Engineer: The target is coproporphyrinogen III oxidase from Enterococcus, possibly one domain of it.

Target sequence: MVTIDDFLILYIIDSLGWIPSYSKNFVHKSMGLDYYGRTYLDAEGIATLNGILNGWIQLFEQAPSTTELTMDYDINKGRFNKEKVEKENILNQLQKLSVLCKKAIENEYILVHFGI

Starting binder, a minibinder: HREARRRFRRRLRELAEKLQDKFGDPLFLVFLGSNVVIAVPKKYVEAVFEFEKNGDDFDEEEPKLKEIFKLFEMLEKLMEEFEEEEREEEEEEA

Modelled complex:
Amino acid sequence: MVTIDDFLILYIIDSLGWIPSYSKNFVHKSMGLDYYGRTYLDAEGIATLNGILNGWIQLFEQAPSTTELTMDYDINKGRFNKEKVEKENILNQLQKLSVLCKKAIENEYILVHFGI
Amino acid sequence: HREARRRFRRRLRELAEKLQDKFGDPLFLVFLGSNVVIAVPKKYVEAVFEFEKNGDDFDEEEPKLKEIFKLFEMLEKLMEEFEEEEREEEEEEA
């Protein structure tokens, strides 16, 4: 089981839009994960996701052991929300997902994303 | 929030274990925040597609297709229940 925290998904979300994907029944090729319904990643999509993850891993390796990520703007406070994070936790999450991507490609697995 | 998510993750793990026991192939669970990704053998996805296309007209030599389709339906229903429970908890706190 792999878990990617909400803050981390939000932080990298634009790059997840670069993943080639398919809608139900592999009929409609698209990019990214669908807002609702099922999205399928075949080997090409999984490989792209893995490349994205490795890019973020290399980037986060440059961070201090603890740091703050700037998140969304909080209109009530008039400032950006900050997320205090540990580099090792972020790297561990991204690396675990990267390992799963590699295993999925190797074993002819499909990733099925269930959107809201 | 946390209670609905905890219950959902427990039920999803139980379903994944049931699939592995029945078909012999492991499922892998990925939580992308509140959203769920499952890694499943390609043959399961192909079976679901063929069953949706042909329904009960499948050759009796492929009885697994109906069962795999039912398990995917259970996954979708579990997701819908989780979304509903999460929404209800937010409304109660509002």

All structures and verdicts on binding here are computed, and none has been tested by experiment. The first candidate combines I38Y, V40E and L75Y. How does it compare with the parent?

Analyst: It is expected to be a much weaker binder, so the parent stays. Positions 38 and 40 lie on the binder's second strand, and both replacements keep their backbone pairing, with the target's Val112 and Ile110. Tyr38 still touches Val112 and Phe114. On the third helix, Leu75 met only Phe114, whereas Tyr75 also reaches the target's Gly37, Arg38 and Gly115 and hydrogen-bonds to the backbone of both glycines. Elsewhere, binder Arg5 loses its salt bridge with target Asp6. One possible cost is Glu40, which brings a charge beside nonpolar Ile110, but the three replacements cannot be separated.

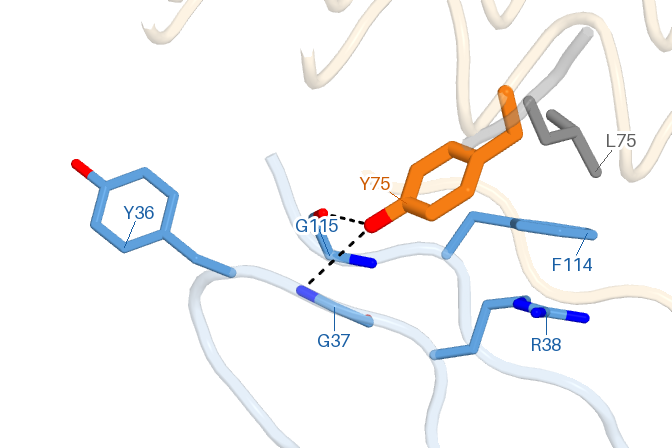
Close-up of L75Y, with the old side chain in gray, the new one in orange and the target's Tyr36, Gly37, Arg38, Phe114 and Gly115 in blue. Throughout, dashed lines are the polar contacts of just the one model drawn; a bond that most other predictions lack is treated as absent in the text.

Engineer: Next come R5E, F28N and F49H, on the same parent.

Analyst: This candidate is expected to be a weaker binder, and the parent is kept. Arg5, on the first helix, had a salt bridge with the target's Asp6; Glu5 has no lasting contact. On the first strand, Phe28 touched Tyr109, while Asn28 touches Leu100 instead. His49, on the second helix, stays against Asn25, as Phe49 did. The likeliest problem visible here is charge, since an acid at position 5 cannot pair with acidic Asp6.

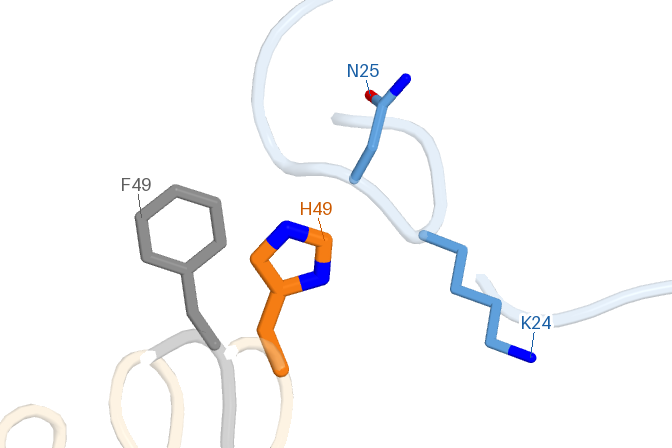
Close-up of F49H beside the target's Lys24 and Asn25.

Engineer: What do K42Y, F49L and E76R do together?

Analyst: They are expected to reduce affinity sharply, so nothing carries forward. At the start of the second helix, Tyr42 preserves the backbone pairing with the target's Glu108 and the contact with Ile110. Leu49 keeps Asn25 and adds Phe26. The clear loss is on the third helix: Glu76 formed a salt bridge with the target's Arg38 and touched Phe114, but Arg76 sits near Arg38 with the same charge. That repulsion may contribute, though the other two replacements are not cleared.

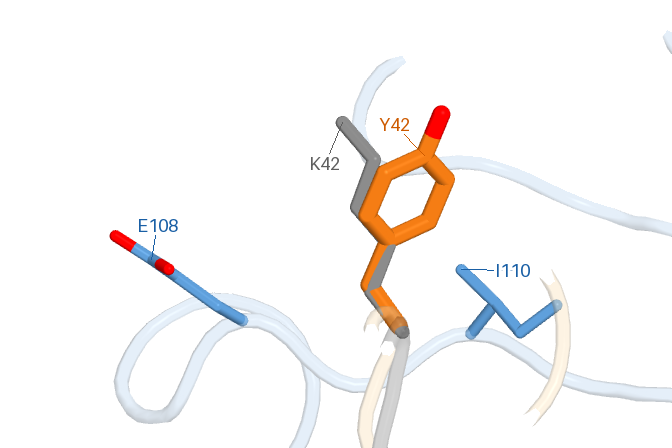
Close-up of K42Y with the target's Glu108 and Ile110.

Engineer: And G33N, I38W and F72K?

Analyst: Affinity is again expected to fall by a wide margin, and the parent is unchanged. The model does not settle on a reliable arrangement, so the new contacts cannot be read. In the parent, Gly33, in the loop between the strands, pairs through its backbone with the target's Ile4. Ile38 pairs with Val112 and lies against Val112 and Phe114, while Phe72, on the third helix, only grazes Arg38. Tryptophan is much larger than isoleucine and may not fit at position 38, but that is only one of three candidate causes.

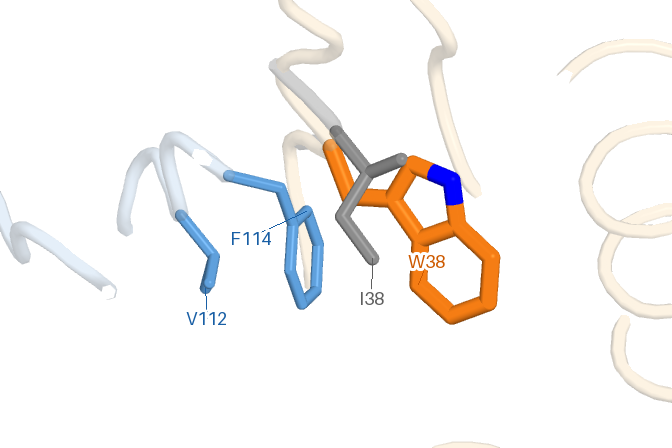
Close-up of I38W near the target's Val112 and Phe114.

Engineer: Now P26K, E50D and L75F.

Analyst: This one is expected to be a stronger binder and becomes the parent. Lys26, in the loop before the first strand, keeps the backbone hydrogen bond to the target's Tyr109. Position 50, on the second helix, has no steady contact before or after. Phe75 extends the old contact with Phe114 to Gly37, Arg38 and Gly115. Arg5 gives up Asp6 for Ile116, Arg9 gains a hydrogen bond to the backbone of Ile116, and Glu52 loses its salt bridge with Arg38. The broader nonpolar surface of Phe75 plausibly helps, although it was not tested alone.

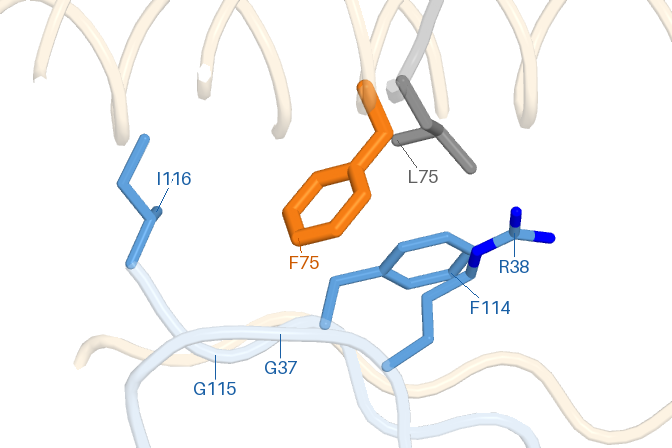
Close-up of L75F and the target's Gly37, Arg38, Phe114, Gly115 and Ile116.

Engineer: On that new parent, the candidate is F31L, A39L and E76R.

Analyst: It is expected to be a weaker binder, so the parent holds. Leu31, on the first strand, retains everything Phe31 had: contact with the target's Met1 and Thr3, and backbone pairing with Val2 and Ile4. Leu39, on the second strand, makes firmer contact with Leu100 and Leu111. Glu76, however, bridged both Lys24 and Arg38 in this parent, and Arg76 has no steady contact. Arg9 also loses Ile116. Putting a positive charge where the target is positive is a reasonable suspect.

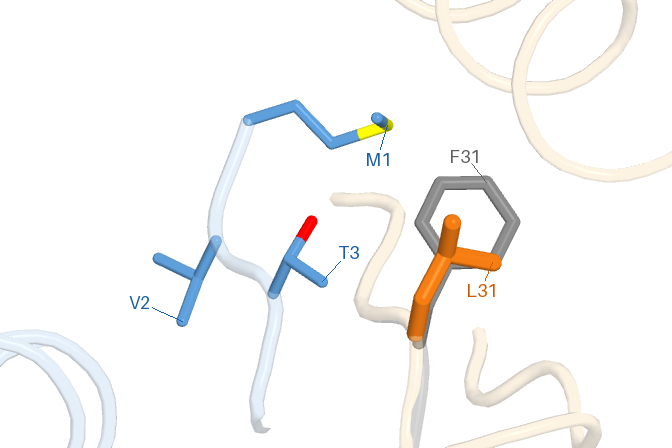
Close-up of F31L with the target's Met1, Val2 and Thr3.

Engineer: How about I38R, F49M and F75W?

Analyst: Expect a much weaker binder; the parent remains. No dependable arrangement emerges, so the fate of each contact is unknown. At stake are Ile38's place against the target's Val112 and Phe114, Phe49's contacts with Asn25, Phe26 and Tyr40, and Phe75's with Gly37, Arg38, Phe114 and Gly115. A charged arginine is a poor match for Val112 and Phe114, which may be part of the trouble.

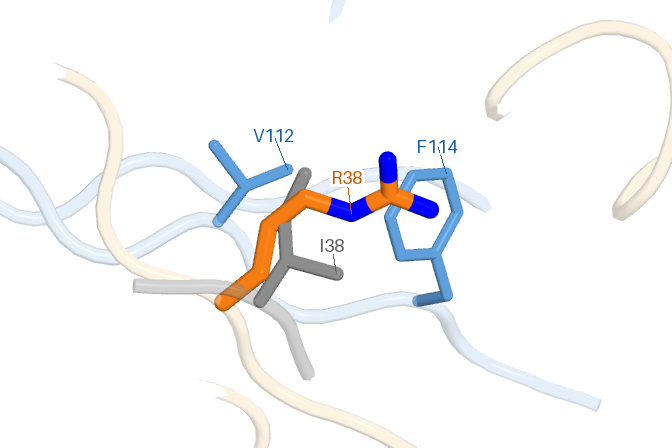
Close-up of I38R by the target's Val112 and Phe114.

Engineer: The next candidate has V36T, E76D and F82M.

Analyst: These replacements are expected to enhance affinity, and the candidate takes over as the parent. On the second strand, Thr36 keeps its backbone pairing with the target's Phe114. Asp76 holds the salt bridge with Arg38 but drops Lys24. Further along the third helix, Met82 still touches Tyr36 and now Ile116 too. Phe75 also reaches Ile116, and Arg5 gains contact and a hydrogen bond with Tyr36. The added nonpolar contact around Ile116 may explain the gain, but credit belongs to the group.

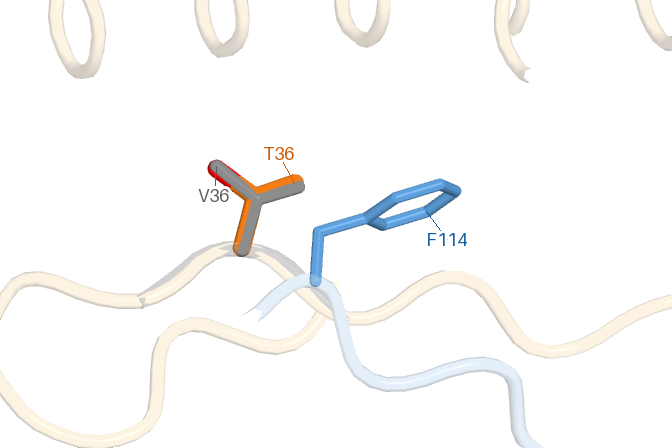
Close-up of V36T next to the target's Phe114.

Engineer: From there, F31P, N35S and A39F.

Analyst: Predicted affinity is about level with the parent's, so the parent is not replaced. Pro31 keeps contact with the target's Met1 and Thr3 and the pairing with Ile4, but loses the pairing with Val2; Leu29 loses its own pairing with Val2 as well. Ser35, on the second strand, still touches His113 and adds a hydrogen bond to it. Phe39 makes broad contact with Leu97, Leu100, Cys101, Ala104 and Leu111, where Ala39 had only slight ones. The gains and losses may simply offset each other.

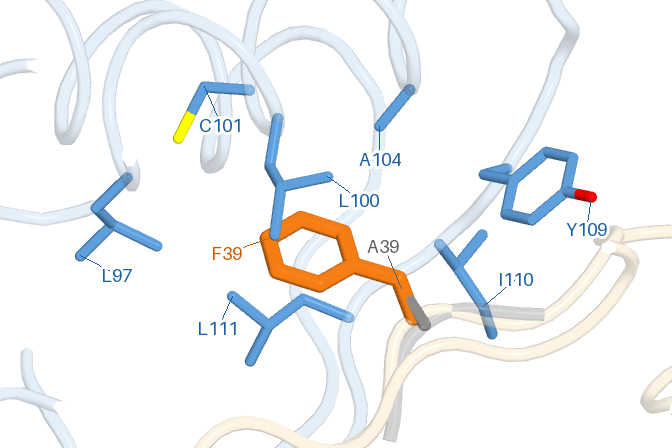
Close-up of A39F among the target's Leu97, Leu100, Cys101, Ala104 and Leu111.

Engineer: F31L returns here, alongside F8A and E52Y.

Analyst: The combination is expected to be a stronger binder and becomes the parent. Ala8, on the first helix, still touches the target's Ile116 despite its smaller side chain. Leu31 again reproduces all of Phe31's contacts. Tyr52, on the second helix, has only a marginal contact with Arg38, in place of an equally marginal one with Asn25. The backbone hydrogen bond to Tyr109 passes from Lys26 to Asp25, and Met82 loses Tyr36. These changes do not account for the improvement.

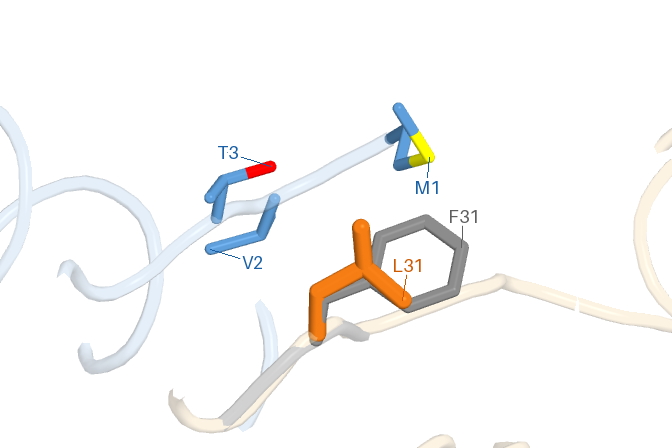
Close-up of F31L, placed on the later parent, with the target's Met1, Val2 and Thr3.

Engineer: What happens with R5Y, E17D and L32Q?

Analyst: Affinity is expected to drop steeply, and the parent stays. Tyr5 loses the target's Tyr36 and keeps only a faint contact with Ile116. Asp17, on the first helix, is as marginal near Met1 as Glu17 was. On the first strand, Leu32 sat against Ile4 and Ile9; Gln32 touches Thr3 and pairs with Ile4 through its backbone. Phe28 also loses Leu100 and Tyr109. Polar glutamine is probably a poor substitute for leucine beside two isoleucines, though Tyr5 may share the blame.

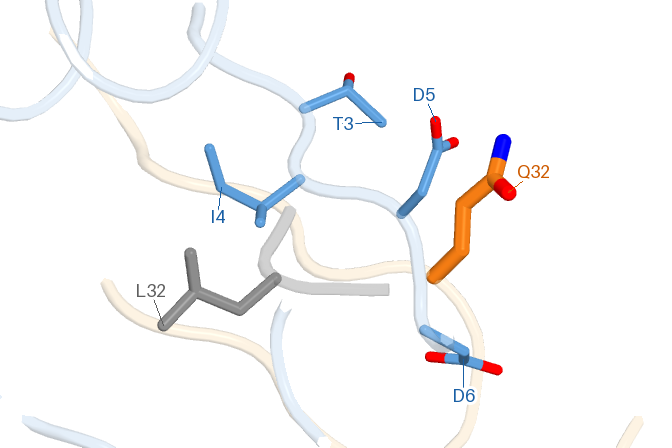
Close-up of L32Q around the target's Thr3, Ile4, Asp5 and Asp6.

Engineer: Then three first-strand neighbours change at once: L29F, L31R and L32V.

Analyst: The result is expected to be a far weaker binder, so the parent is retained. Phe29 keeps Leu29's contact with the target's Met1 and its pairing with Val2. Arg31 keeps its backbone pairings and Thr3 but loses Met1. Val32 holds on to Ile9 and gives up Ile4. The shorter valine may leave part of that nonpolar patch uncovered, but the contacts do not isolate a culprit.

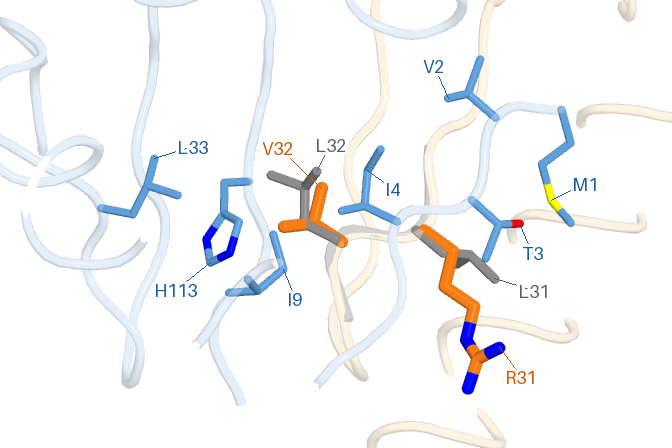
Close-up of L31R and L32V with the target's Met1, Val2, Thr3, Ile4 and Ile9.

Engineer: R5I, N35I and F72Y?

Analyst: Much weaker binding is expected, and the parent is unchanged. The modelled arrangement is too uncertain to interpret. In the parent, Arg5 touches the target's Tyr36 and Ile116, Asn35 touches His113, and Phe72 now lies against Arg38, Tyr40, Val112 and Phe114. Nothing readable shows which replacement does the damage.

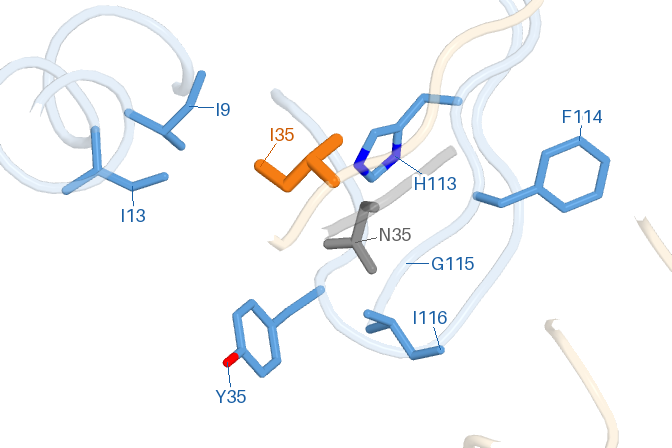
Close-up of N35I near the target's Tyr35, His113, Phe114 and Gly115.

Engineer: Consider V30L, V37W and P41K.

Analyst: This candidate is expected to bind far more weakly than the parent, which stays in place. Leu30, on the first strand, keeps the target's Leu100 but loses Val2 and Leu97. On the second strand, Trp37 gains Leu33, Leu41 and Val112 on top of Leu111 and His113, and Lys41 still touches Tyr109. Meanwhile Arg5 loses Ile116, Asn35 loses His113 and Ala39 loses Leu111. Tryptophan's bulk may disturb its surroundings, so more contact at one position need not mean a better interface.

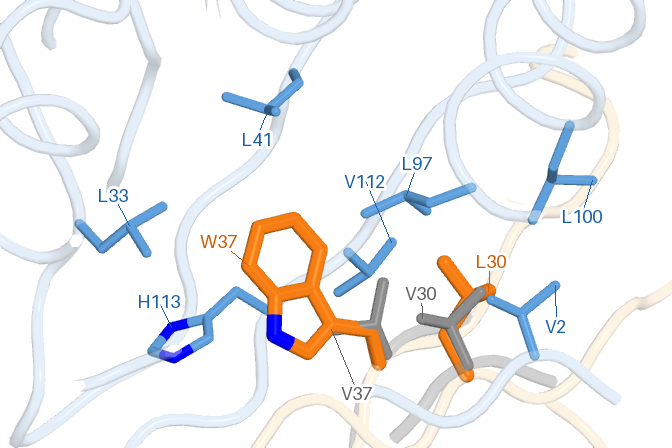
Close-up of V30L and V37W with the target's Val2, Leu33, Leu41, Leu97, Leu100, Val112 and His113.

Engineer: Next, P41L, F49M and F72Y.

Analyst: It is expected to be a weaker binder, and the parent is kept. Leu41 still meets the target's Tyr109, and Met49 still meets Asn25, Phe26 and Tyr40. Tyr72 keeps Arg38, Tyr40 and Phe114 but loses Val112, while Val37 and Ala39 both lose Leu111. Tyrosine's added polar group may suit Val112 less well than plain phenylalanine, but the evidence is shared among three replacements.

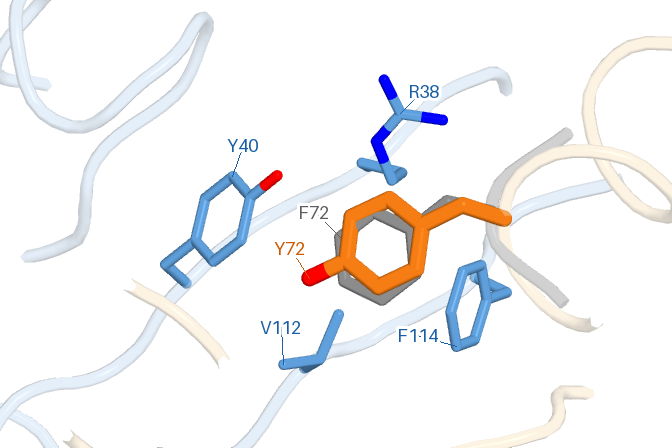
Close-up of F72Y and the target's Arg38, Tyr40, Val112 and Phe114.

Engineer: And K26E, V37M and P41R?

Analyst: No real change in affinity is expected, so the parent stands. Glu26 touches the target's Tyr109 as lightly as Lys26 did, and Arg41 keeps its contact there. Met37 retains Leu111 and His113 and adds Val112. Val30 loses Leu100, while Ala39 exchanges Leu111 for Leu100. Methionine, like valine, is nonpolar, which may be why position 37 tolerates it.

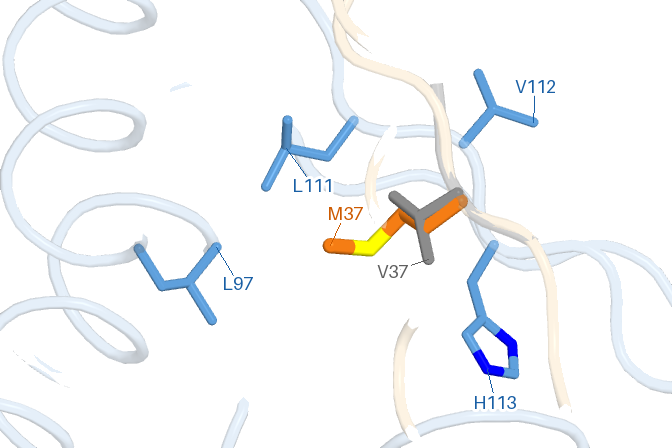
Close-up of V37M beside the target's Leu97, Leu111, Val112 and His113.

Engineer: What about D25V, L32F and P41M?

Analyst: A large loss of affinity is expected, and the parent is not replaced. No trustworthy arrangement is available. The parent has Asp25's backbone hydrogen bond to the target's Tyr109, Leu32 against Ile4 and Ile9, and Pro41 against Tyr109. Phenylalanine may be too large at position 32, but this candidate cannot show that by itself.

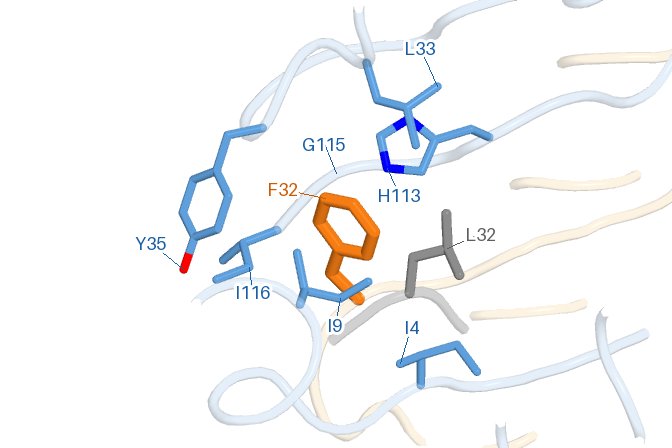
Close-up of L32F near the target's Ile4, Ile9, Leu33 and His113.

Engineer: Which design comes out best overall?

Analyst: The parent that arose from F8A, F31L and E52Y. Relative to the start it also carries P26K, V36T, E50D, L75F, E76D and F82M, and it is expected to be a much stronger binder than the starting design.

Best design: HREARRRARRRLRELAEKLQDKFGDKLFLVLLGSNTVIAVPKKYVEAVFDFYKNGDDFDEEEPKLKEIFKLFEMFDKLMEEMEEEEREEEEEEA

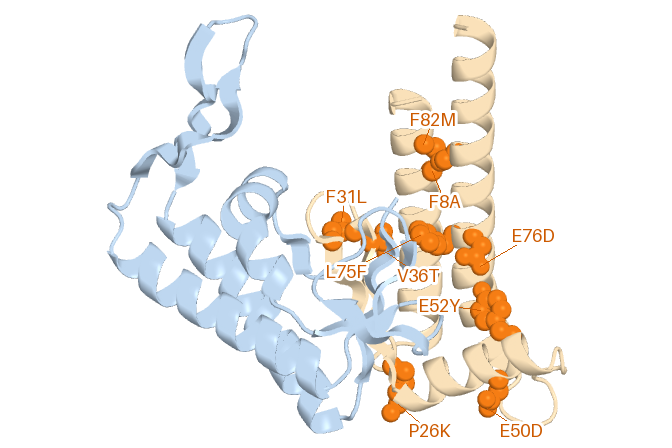
The whole complex, with the target in pale blue, the binder in pale orange and the side chains that differ from the start as orange spheres.

Engineer: What, then, does this target want from a binder?

Analyst: The predictions favor two binder strands that pair with the target's edges, residues 2 to 4 on one side and 110 to 114 on the other, backed by nonpolar side chains. Leucine is favored at 32, where glutamine, valine and phenylalanine all appear in much weaker candidates. Isoleucine is favored at 38, where tyrosine, tryptophan and arginine do no better. Position 37 seems to accept valine or methionine, while tryptophan comes with a large loss.

On the third helix, phenylalanine is favored at 75 and 72, facing Phe114 and its neighbours. Tyrosine and tryptophan at 75, and lysine and tyrosine at 72, occur only in weaker candidates. Position 76 wants an acid for Arg38; arginine there accompanies a loss both times. Arginine is favored at 5, near Tyr36 and Ile116, over glutamate, tyrosine or isoleucine.

Some positions look more forgiving. Leucine at 31 appears in one weaker and one stronger candidate, so its companions matter, and position 26 takes lysine or glutamate without apparent harm.

What to avoid is charge or polarity against the nonpolar patches, positive charge beside Arg38, and bulk added merely to gain contacts. Because the replacements were always tested in threes, these are leanings rather than proven rules for any single residue.